The target is the bacterial cold shock-like protein CspA, from a family that binds single-stranded nucleic acids. The site is an aromatic-rich face of β-strands bordered by loops carrying charged residues.

Target sequence: MPSGTVKWFNDAKGFGFIQPDGGGADAFAHFSAIQAEGFKTLKEGARVEFELAEGAKGMMAMNIRPDPNTDTQAETSASPTAETGP

The binder is an antibody Fv with this starting sequence: VH: QVQLVESGGGVVRPGRSLRLSCAASGFLYIIDWMNWVRQAPGKGLEWVAYILLLDNTKYYRDSVKGRFTISRDDSKNTLYLQMNSLRTEDTAVYYCARSGFTYRNGEAYYVGMDVWGLGTTVTVSS VL: DIVMTQSPLSLSVTPGEPASISCRSSQSVRVSSGHNFLDWYLQKPGHSPQLLIYLASNRASGVPDRFSGSGSGTEYTLKISRVEAEDVGVYYCMQNLGEHDTFGQGTKLEIK

Co-folded model of the target and the binder:
Amino acid sequence: MPSGTVKWFNDAKGFGFIQPDGGGADAFAHFSAIQAEGFKTLKEGARVEFELAEGAKGMMAMNIRPDPNTDTQAETSASPTAETGP
Amino acid sequence: QVQLVESGGGVVRPGRSLRLSCAASGFLYIIDWMNWVRQAPGKGLEWVAYILLLDNTKYYRDSVKGRFTISRDDSKNTLYLQMNSLRTEDTAVYYCARSGFTYRNGEAYYVGMDVWGLGTTVTVSS
Amino acid sequence: DIVMTQSPLSLSVTPGEPASISCRSSQSVRVSSGHNFLDWYLQKPGHSPQLLIYLASNRASGVPDRFSGSGSGTEYTLKISRVEAEDVGVYYCMQNLGEHDTFGQGTKLEIK
Repeated sequence: MPSGTVKWFNDAKGFGFIQPDGGGADAFAHFSAIQAEGFKTLKEGARVEFELAEGAKGMMAMNIRPDPNTDTQAETSASPTAETGP
Repeated sequence: QVQLVESGGGVVRPGRSLRLSCAASGFLYIIDWMNWVRQAPGKGLEWVAYILLLDNTKYYRDSVKGRFTISRDDSKNTLYLQMNSLRTEDTAVYYCARSGFTYRNGEAYYVGMDVWGLGTTVTVSS
Repeated sequence: DIVMTQSPLSLSVTPGEPASISCRSSQSVRVSSGHNFLDWYLQKPGHSPQLLIYLASNRASGVPDRFSGSGSGTEYTLKISRVEAEDVGVYYCMQNLGEHDTFGQGTKLEIK
């Protein structure tokens, strides 16, 4: 399963990019693809595992899982666009 | 390359509705954001709404929330702005604009509103 | 919403001379990776807006190198090293970090 580092993530808009290990192109990350309980966000610099999907413009990250060693918690206040589970 | 053409503007009385269209020629990507931006006569630019093409995530400026609806029809490559309960302060030229990303050496860069239409004029007057 | 404040609101410049426009945000639009989510747009008379600068300092395709952007956090500057007649119009900064995109009030540039 591919792994990488969160390049940046915009909590307000719910998207960002992941830099894959091994030098592949940045992969688009949407909050709806994050496999986490509670507030769905990614911390810049966090380590993640994910699946790559090819989109028309570039790579998309799916089933994104934060690596427990580098993503210690969501730090920011809840984004207005971020969903907590039902 | 993408070109955007707005239509549907006109002169209406307060309280009426209009539906603006933005026809895109060329490719829109599912990670692109589509925007409506307006400009009242003699005034500056004002963002109205945007939609993420991936999943139809939508945001509106507070003054139009509940009255305006942004939507799209993928089969026609067309963006819409349904404007209900129009007020005189909604009088403006309405622009359609694309926000997207570009890749350079595998790195993604957010490129703000890099494609704009010519605008369509909405006049709300009694 | 993040408020964007431009100064000056009007600028009259002799051709060939430099011009400088500032933009201040009510809160930082810089993320920890160093990206500044700030654009500059030019609206020439009778035309739609056009993107000049994205991410504070990157020129959009086709924009002359006499245009440059700088700044970080809450303060940003657009500079024109040598103003030409074609540069006349209204310049807007815009932030796109927040949930809602917001523009500055605009700076009208004229040739004197």

Binder residues are labelled HC (heavy chain) or LC (light chain) and numbered sequentially along each chain; unlabelled residues belong to the target. All structures and binding effects described here are computed, not measured.

In the starting model, the HC loops cover Phe15, Phe17, Phe28 and His30 and reach Asp26 and Lys57. The LC loops meet Trp8, Asn10, Lys13 and Glu44. Each trial mutates the reference, the best design so far, and its mutations carry forward only if it becomes the new reference.

Trial 1 combines HC F101W and LC E99D. HC Phe101 rests against Phe15, Phe17 and Phe28, while LC Glu99 only grazes the target. The variant ranks worse and yields no reliable pose. Tryptophan may be too bulky for this aromatic cluster, though neither mutation is tested alone.

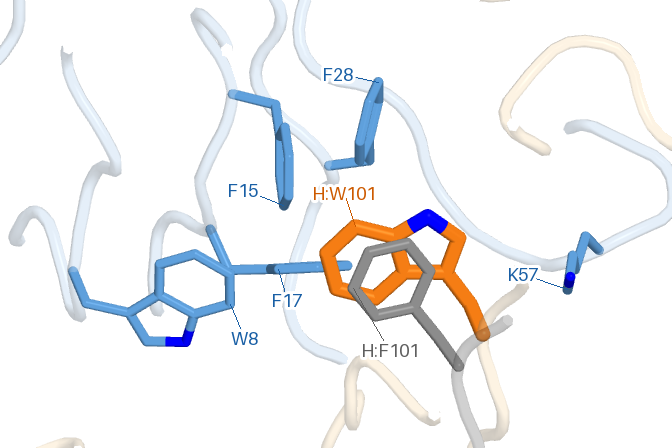
HC F101W is shown with the old side chain in gray, the new in orange, and target residues including Phe15, Phe17 and Phe28 in blue. In every panel, a dashed line is a polar contact in that particular model; the discussion ignores those that don't recur across predictions.

Trial 2 makes HC I31K and HC E107D. The isoleucine contacts Phe28 and Lys57, and the glutamate lightly brushes Lys7 and Asp26. Predicted affinity is lower, and the complex cannot be modelled confidently. A positive charge beside Lys57, replacing a hydrophobic contact, is a plausible cause.

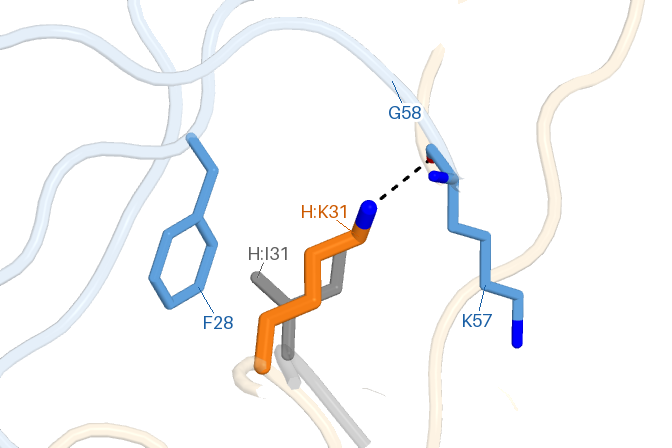
HC I31K is shown with Phe28, Lys57 and Gly58.

Trial 3 introduces HC I30L, LC S32N and LC N96R. The original residues respectively touch Met60, hydrogen-bond to Glu44 and make a backbone hydrogen bond to Lys13. The design comes out behind in the prediction. Without a dependable pose, repulsion between the arginine and Lys13 remains conjecture.

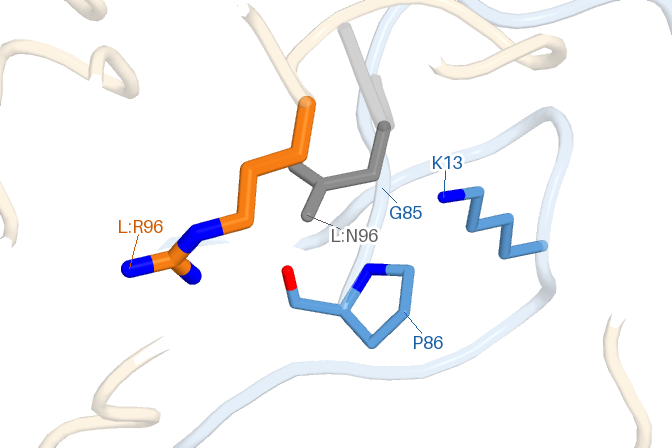
LC N96R is shown with Lys13, Gly85 and Pro86.

Trial 4 pairs HC Y103W with LC L97Y. HC Tyr103 lies against Asp26 and Gly58 and hydrogen-bonds to the Asp26 backbone; the LC Leu97 backbone bonds to Asn10. Predicted affinity is about the same. The tryptophan shifts to Lys57 and Gly58, and some Lys13 contacts disappear elsewhere. The Asn10 bond survives, presumably because it needs no particular side chain.

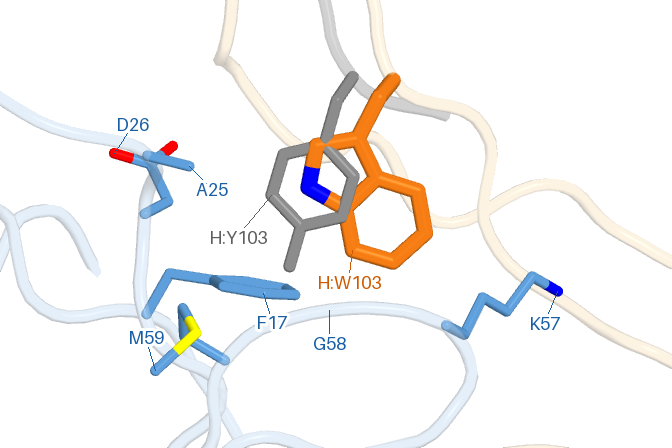
HC Y103W is shown with Asp26, Lys57 and Gly58.

Trial 5 tests HC D55V, HC Y103N and LC D101S, at residues that respectively hydrogen-bond to His30, contact Asp26 and Gly58, and form a salt bridge with Lys13. The set is expected to reduce affinity. No trustworthy pose emerges, perhaps because several polar interactions and an aromatic ring are removed together.

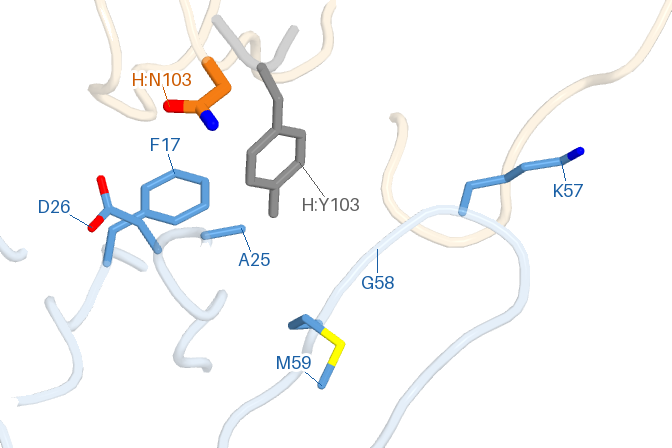
HC Y103N is shown with Phe17, Asp26 and Gly58.

Trial 6 makes HC D55N, at the hydrogen bond to His30, and HC Y59E, at a residue with only marginal contact. The design ranks about level with the reference. HC Asn55 bonds to His30 and target Ser32, while HC Glu59 has no stable partner. A negative charge therefore seems unnecessary at HC position 55.

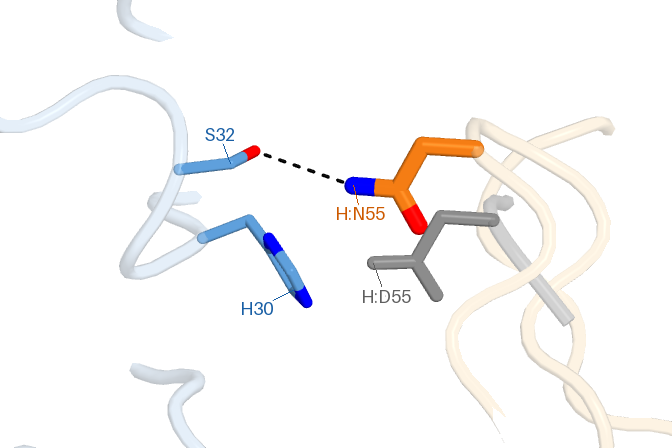
HC D55N is shown with target His30 and Ser32.

Trial 7 combines HC L54D and HC Y103D, replacing a leucine against His30 and the tyrosine against Asp26 and Gly58. It ranks worse, with no reliable model of the complex. Both mutations trade packing surface for charge, and HC Asp103 could be repelled by Asp26.

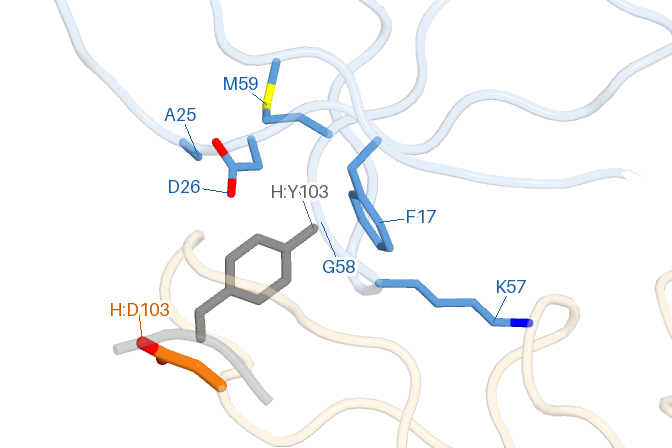
HC Y103D is shown with Ala25, Asp26 and Gly58.

Trial 8 introduces LC S33K and LC E99R. The serine hydrogen-bonds to Glu44, and the glutamate skims Ala12, Lys13 and Thr81. Predicted affinity is much higher, and this design becomes the reference. LC Arg99 lies against Pro80, LC Val31 gains contact with Trp8, and HC Trp33 with Lys13. LC Lys33 has no steady partner, and hydrogen bonds to Glu44 are lost. These contacts do not readily explain so large a gain; the added positive charge may help the LC loops settle differently.

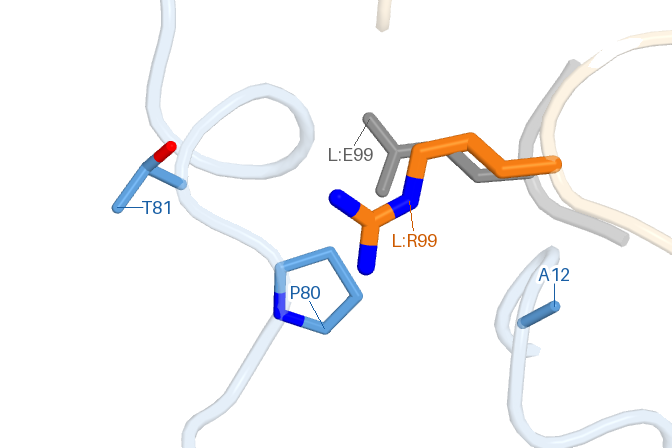
LC E99R is shown with Ala12, Pro80 and Thr81.

Trial 9 makes HC Y29S and LC H35Y. HC Tyr29 covers Ala56 and Lys57, while LC His35 touches and hydrogen-bonds to Trp8. Predicted affinity is essentially unchanged. The serine still touches Lys57, LC Tyr35 spans Lys7 and Trp8, and bonds to Glu44 return. Losses elsewhere at Lys57 and Trp8 may offset these gains.

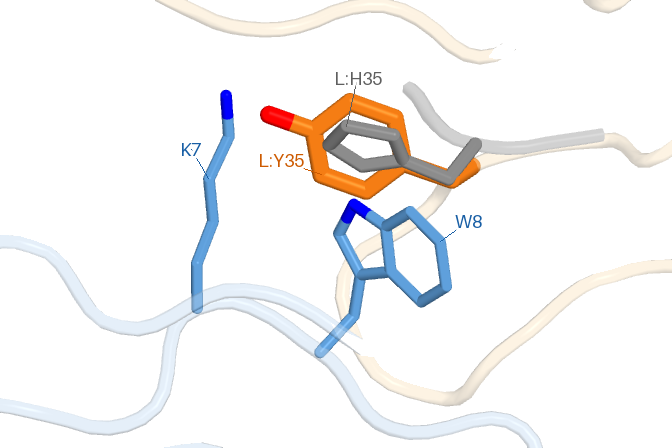
LC H35Y is shown with Lys7 and Trp8.

Trial 10 pairs LC F37V, at a ring contacting Trp8, with LC N96L, at a backbone bond to Lys13. The prediction is roughly a tie. The valine loses contact, the leucine keeps the backbone bond, and LC Val31 reaches Asn10. Other LC residues probably cover Trp8 well enough.

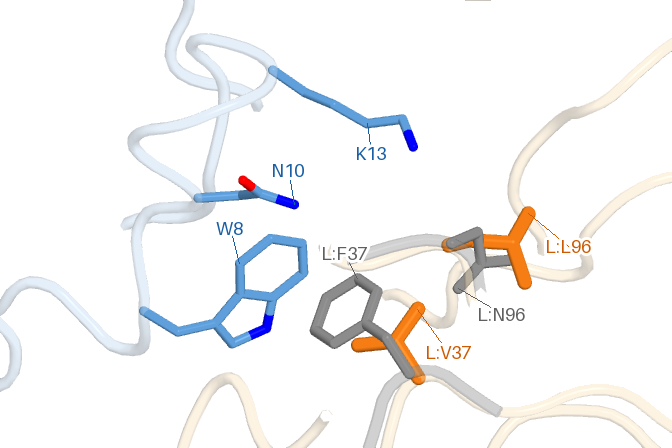
LC N96L and LC F37V are shown with Trp8, Asn10 and Lys13.

Trial 11 tests HC Y29D and HC I31L. The tyrosine contacts Ala56 and Lys57, and the isoleucine now touches Phe28, Lys57 and Met60. The variant ranks about the same. HC Asp29 bonds to the Lys57 backbone, though other contacts with Lys57 and Lys13 lapse. HC Leu31 retains Phe28 and Met60, suggesting that a similar hydrophobe can serve here.

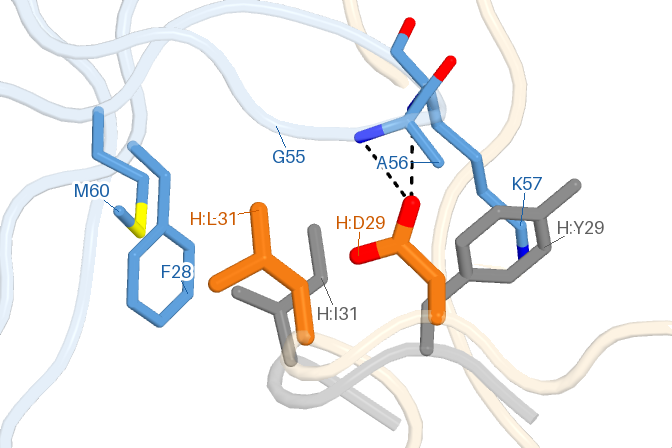
HC I31L and HC Y29D are shown with Phe28, Ala56, Lys57 and Met60.

Trial 12 combines HC Y59L, HC Y103L and LC H35W. The old residues respectively graze Ala12, lie against Asp26 and Gly58, and bond to Trp8. The design comes out behind in the prediction. LC Trp35 contacts Lys7 and Trp8, HC Leu59 has no stable contact, and HC Leu103 scarcely reaches the target. Loss of the ring at HC position 103 is the likeliest cause, consistent with trials 5 and 7.

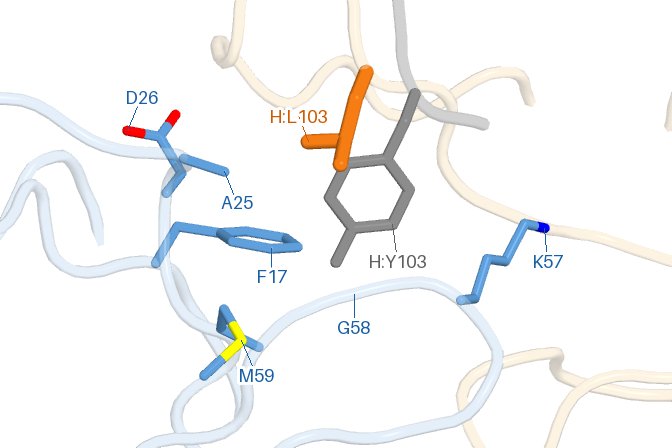
HC Y103L is shown with Ala25, Asp26, Lys57 and Gly58.

Trial 13 makes HC W33F and LC L97Y. The tryptophan sits against Lys13 and Phe15, and the leucine's backbone bonds to Asn10. The pair is expected to enhance affinity, and the design becomes the reference. HC Phe33 keeps Phe15, while LC Tyr97 adds packing against Asn10. Lys13 gains hydrogen bonds with HC Tyr50 and LC Gly98 and loses its bond with LC Asn96. The smaller ring may let Lys13 reposition; LC L97Y brings no gain in trial 4, but neither mutation is isolated.

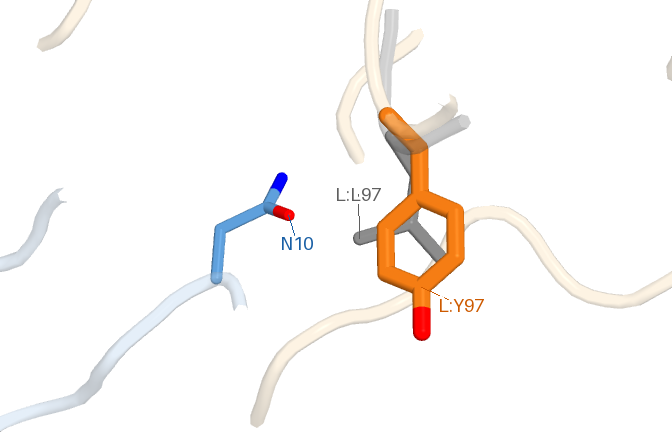
LC L97Y is shown with Asn10.

Trial 14 introduces HC F27S, at a residue without steady target contact, and LC V31A, at one touching Trp8 and Asn10. Predicted affinity is lower. Neither new residue engages the target. Alanine is probably too short to reach Trp8, although losing HC Phe27 could also unsettle its own loop.

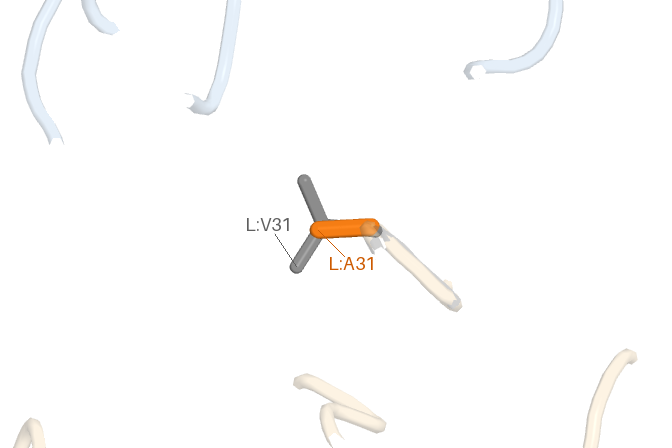
LC V31A is shown with the old binder overlaid on the new pose and no target residue near enough to draw.

Trial 15 pairs HC F101I, at the contact with Phe15, Phe17 and Phe28, with LC H35Y, at the bond to Trp8. The design ranks about level. Of those rings, the isoleucine touches only Phe17, but it keeps the backbone bond to Lys57. LC Tyr35 contacts Trp8 and bonds to Lys7, possibly compensating for the lost packing.

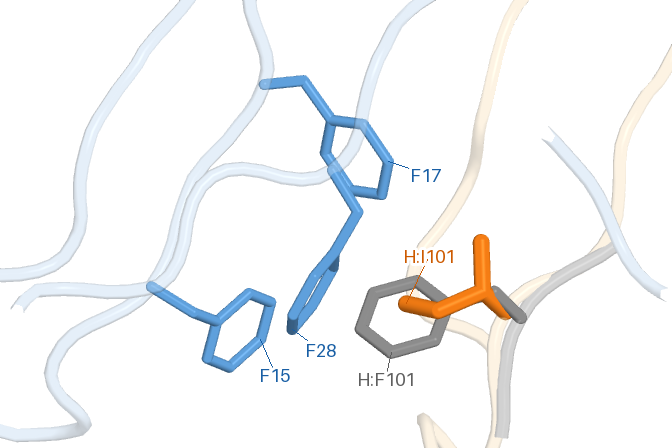
HC F101I is shown with Phe15, Phe17 and Phe28.

Trial 16 tests HC Y110T and LC Y97F, whose tyrosines lie against Phe15 and Asn10 respectively. Predicted affinity hardly changes. HC Thr110 touches Trp8 and Phe15, while LC Phe97 keeps only the backbone bond to Asn10. Neither the HC ring nor the LC hydroxyl appears essential.

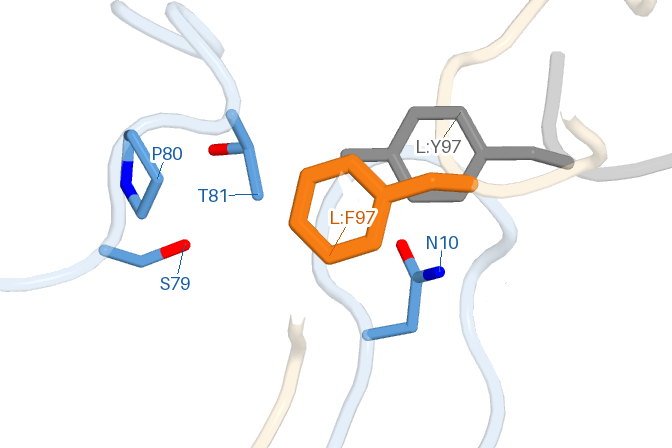
LC Y97F is shown with Asn10, Ser79, Pro80 and Thr81.

Trial 17 combines HC Y103W, HC E107T and LC H35Y. In the reference, HC Tyr103 contacts Ala25, Asp26 and Gly58, HC Glu107 forms a salt bridge with Lys7, and LC His35 bonds to Trp8. The design comes out ahead in the prediction and becomes the reference. HC Trp103 lies against Phe17 and Lys57 while bonding to the Asp26 backbone. LC Tyr35 stays on Trp8, and the salt bridge is lost. The larger ring may help by reaching the aromatic face, but HC Y103W and LC H35Y each appear in earlier ties, so the gain can be assigned only to the combination.

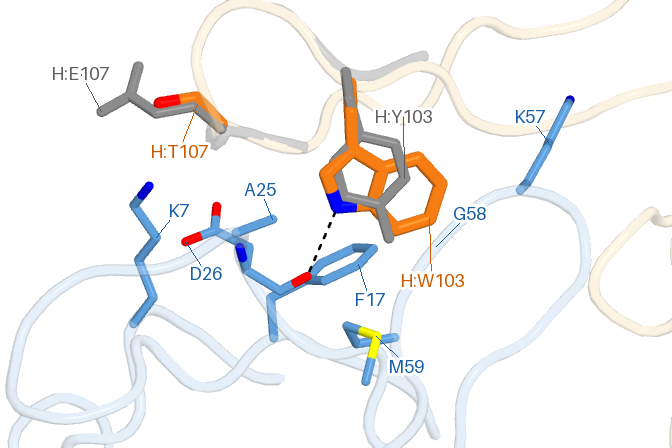
HC Y103W and HC E107T are shown with Lys7, Phe17, Asp26 and Lys57.

Trial 18 makes HC Y29S, at the contact with Ala56 and Lys57, and HC F101I, at the phenylalanine cluster. Predicted affinity is about the same. The serine keeps Lys57, the isoleucine keeps Phe15 and Phe17, and HC Phe27 takes over Ala56, which may explain why smaller side chains are tolerated.

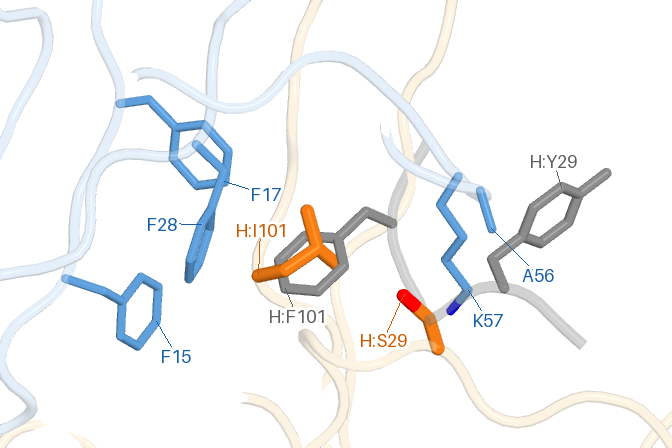
HC F101I and HC Y29S are shown with Phe15, Phe17, Phe28, Ala56 and Lys57.

The best design is that of trial 17, carrying HC W33F, Y103W and E107T with LC S33K, H35Y, L97Y and E99R. It ranks far better than the start, and its interface is predicted with moderate confidence.

Final sequence: VH: QVQLVESGGGVVRPGRSLRLSCAASGFLYIIDFMNWVRQAPGKGLEWVAYILLLDNTKYYRDSVKGRFTISRDDSKNTLYLQMNSLRTEDTAVYYCARSGFTWRNGTAYYVGMDVWGLGTTVTVSS VL: DIVMTQSPLSLSVTPGEPASISCRSSQSVRVSKGYNFLDWYLQKPGHSPQLLIYLASNRASGVPDRFSGSGSGTEYTLKISRVEAEDVGVYYCMQNYGRHDTFGQGTKLEIK

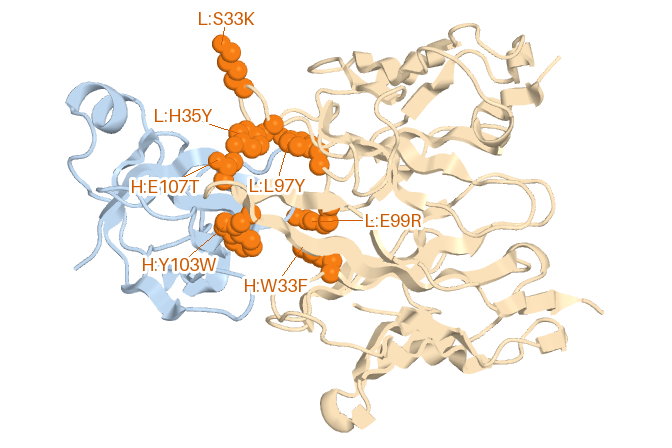
The final complex is shown with the target in pale blue, the binder in pale orange, and side chains that differ from the start as orange spheres.

Overall, the predictions favor hydrophobic coverage of the target's aromatic face. HC position 101 suits phenylalanine or isoleucine, HC 103 an aromatic ring that can donate a hydrogen bond, HC 31 an aliphatic residue against Phe28, and HC 33 phenylalanine against Phe15. LC Val31 and a ring at LC 35 cover Trp8. Around this core, the best model retains salt bridges from HC Asp32 to Lys57 and from LC Asp101 to Lys13, plus backbone hydrogen bonds to Asn10, Lys13, Asp26 and Lys57. Basic residues at LC 33 and LC 99 are favored as a pair, while bonds to Glu44 appear dispensable.

The predictions argue most consistently against a non-aromatic residue at HC 103. Tryptophan at HC 101, lysine at HC 31 and alanine at LC 31 are also best avoided, though each is tested only alongside another mutation.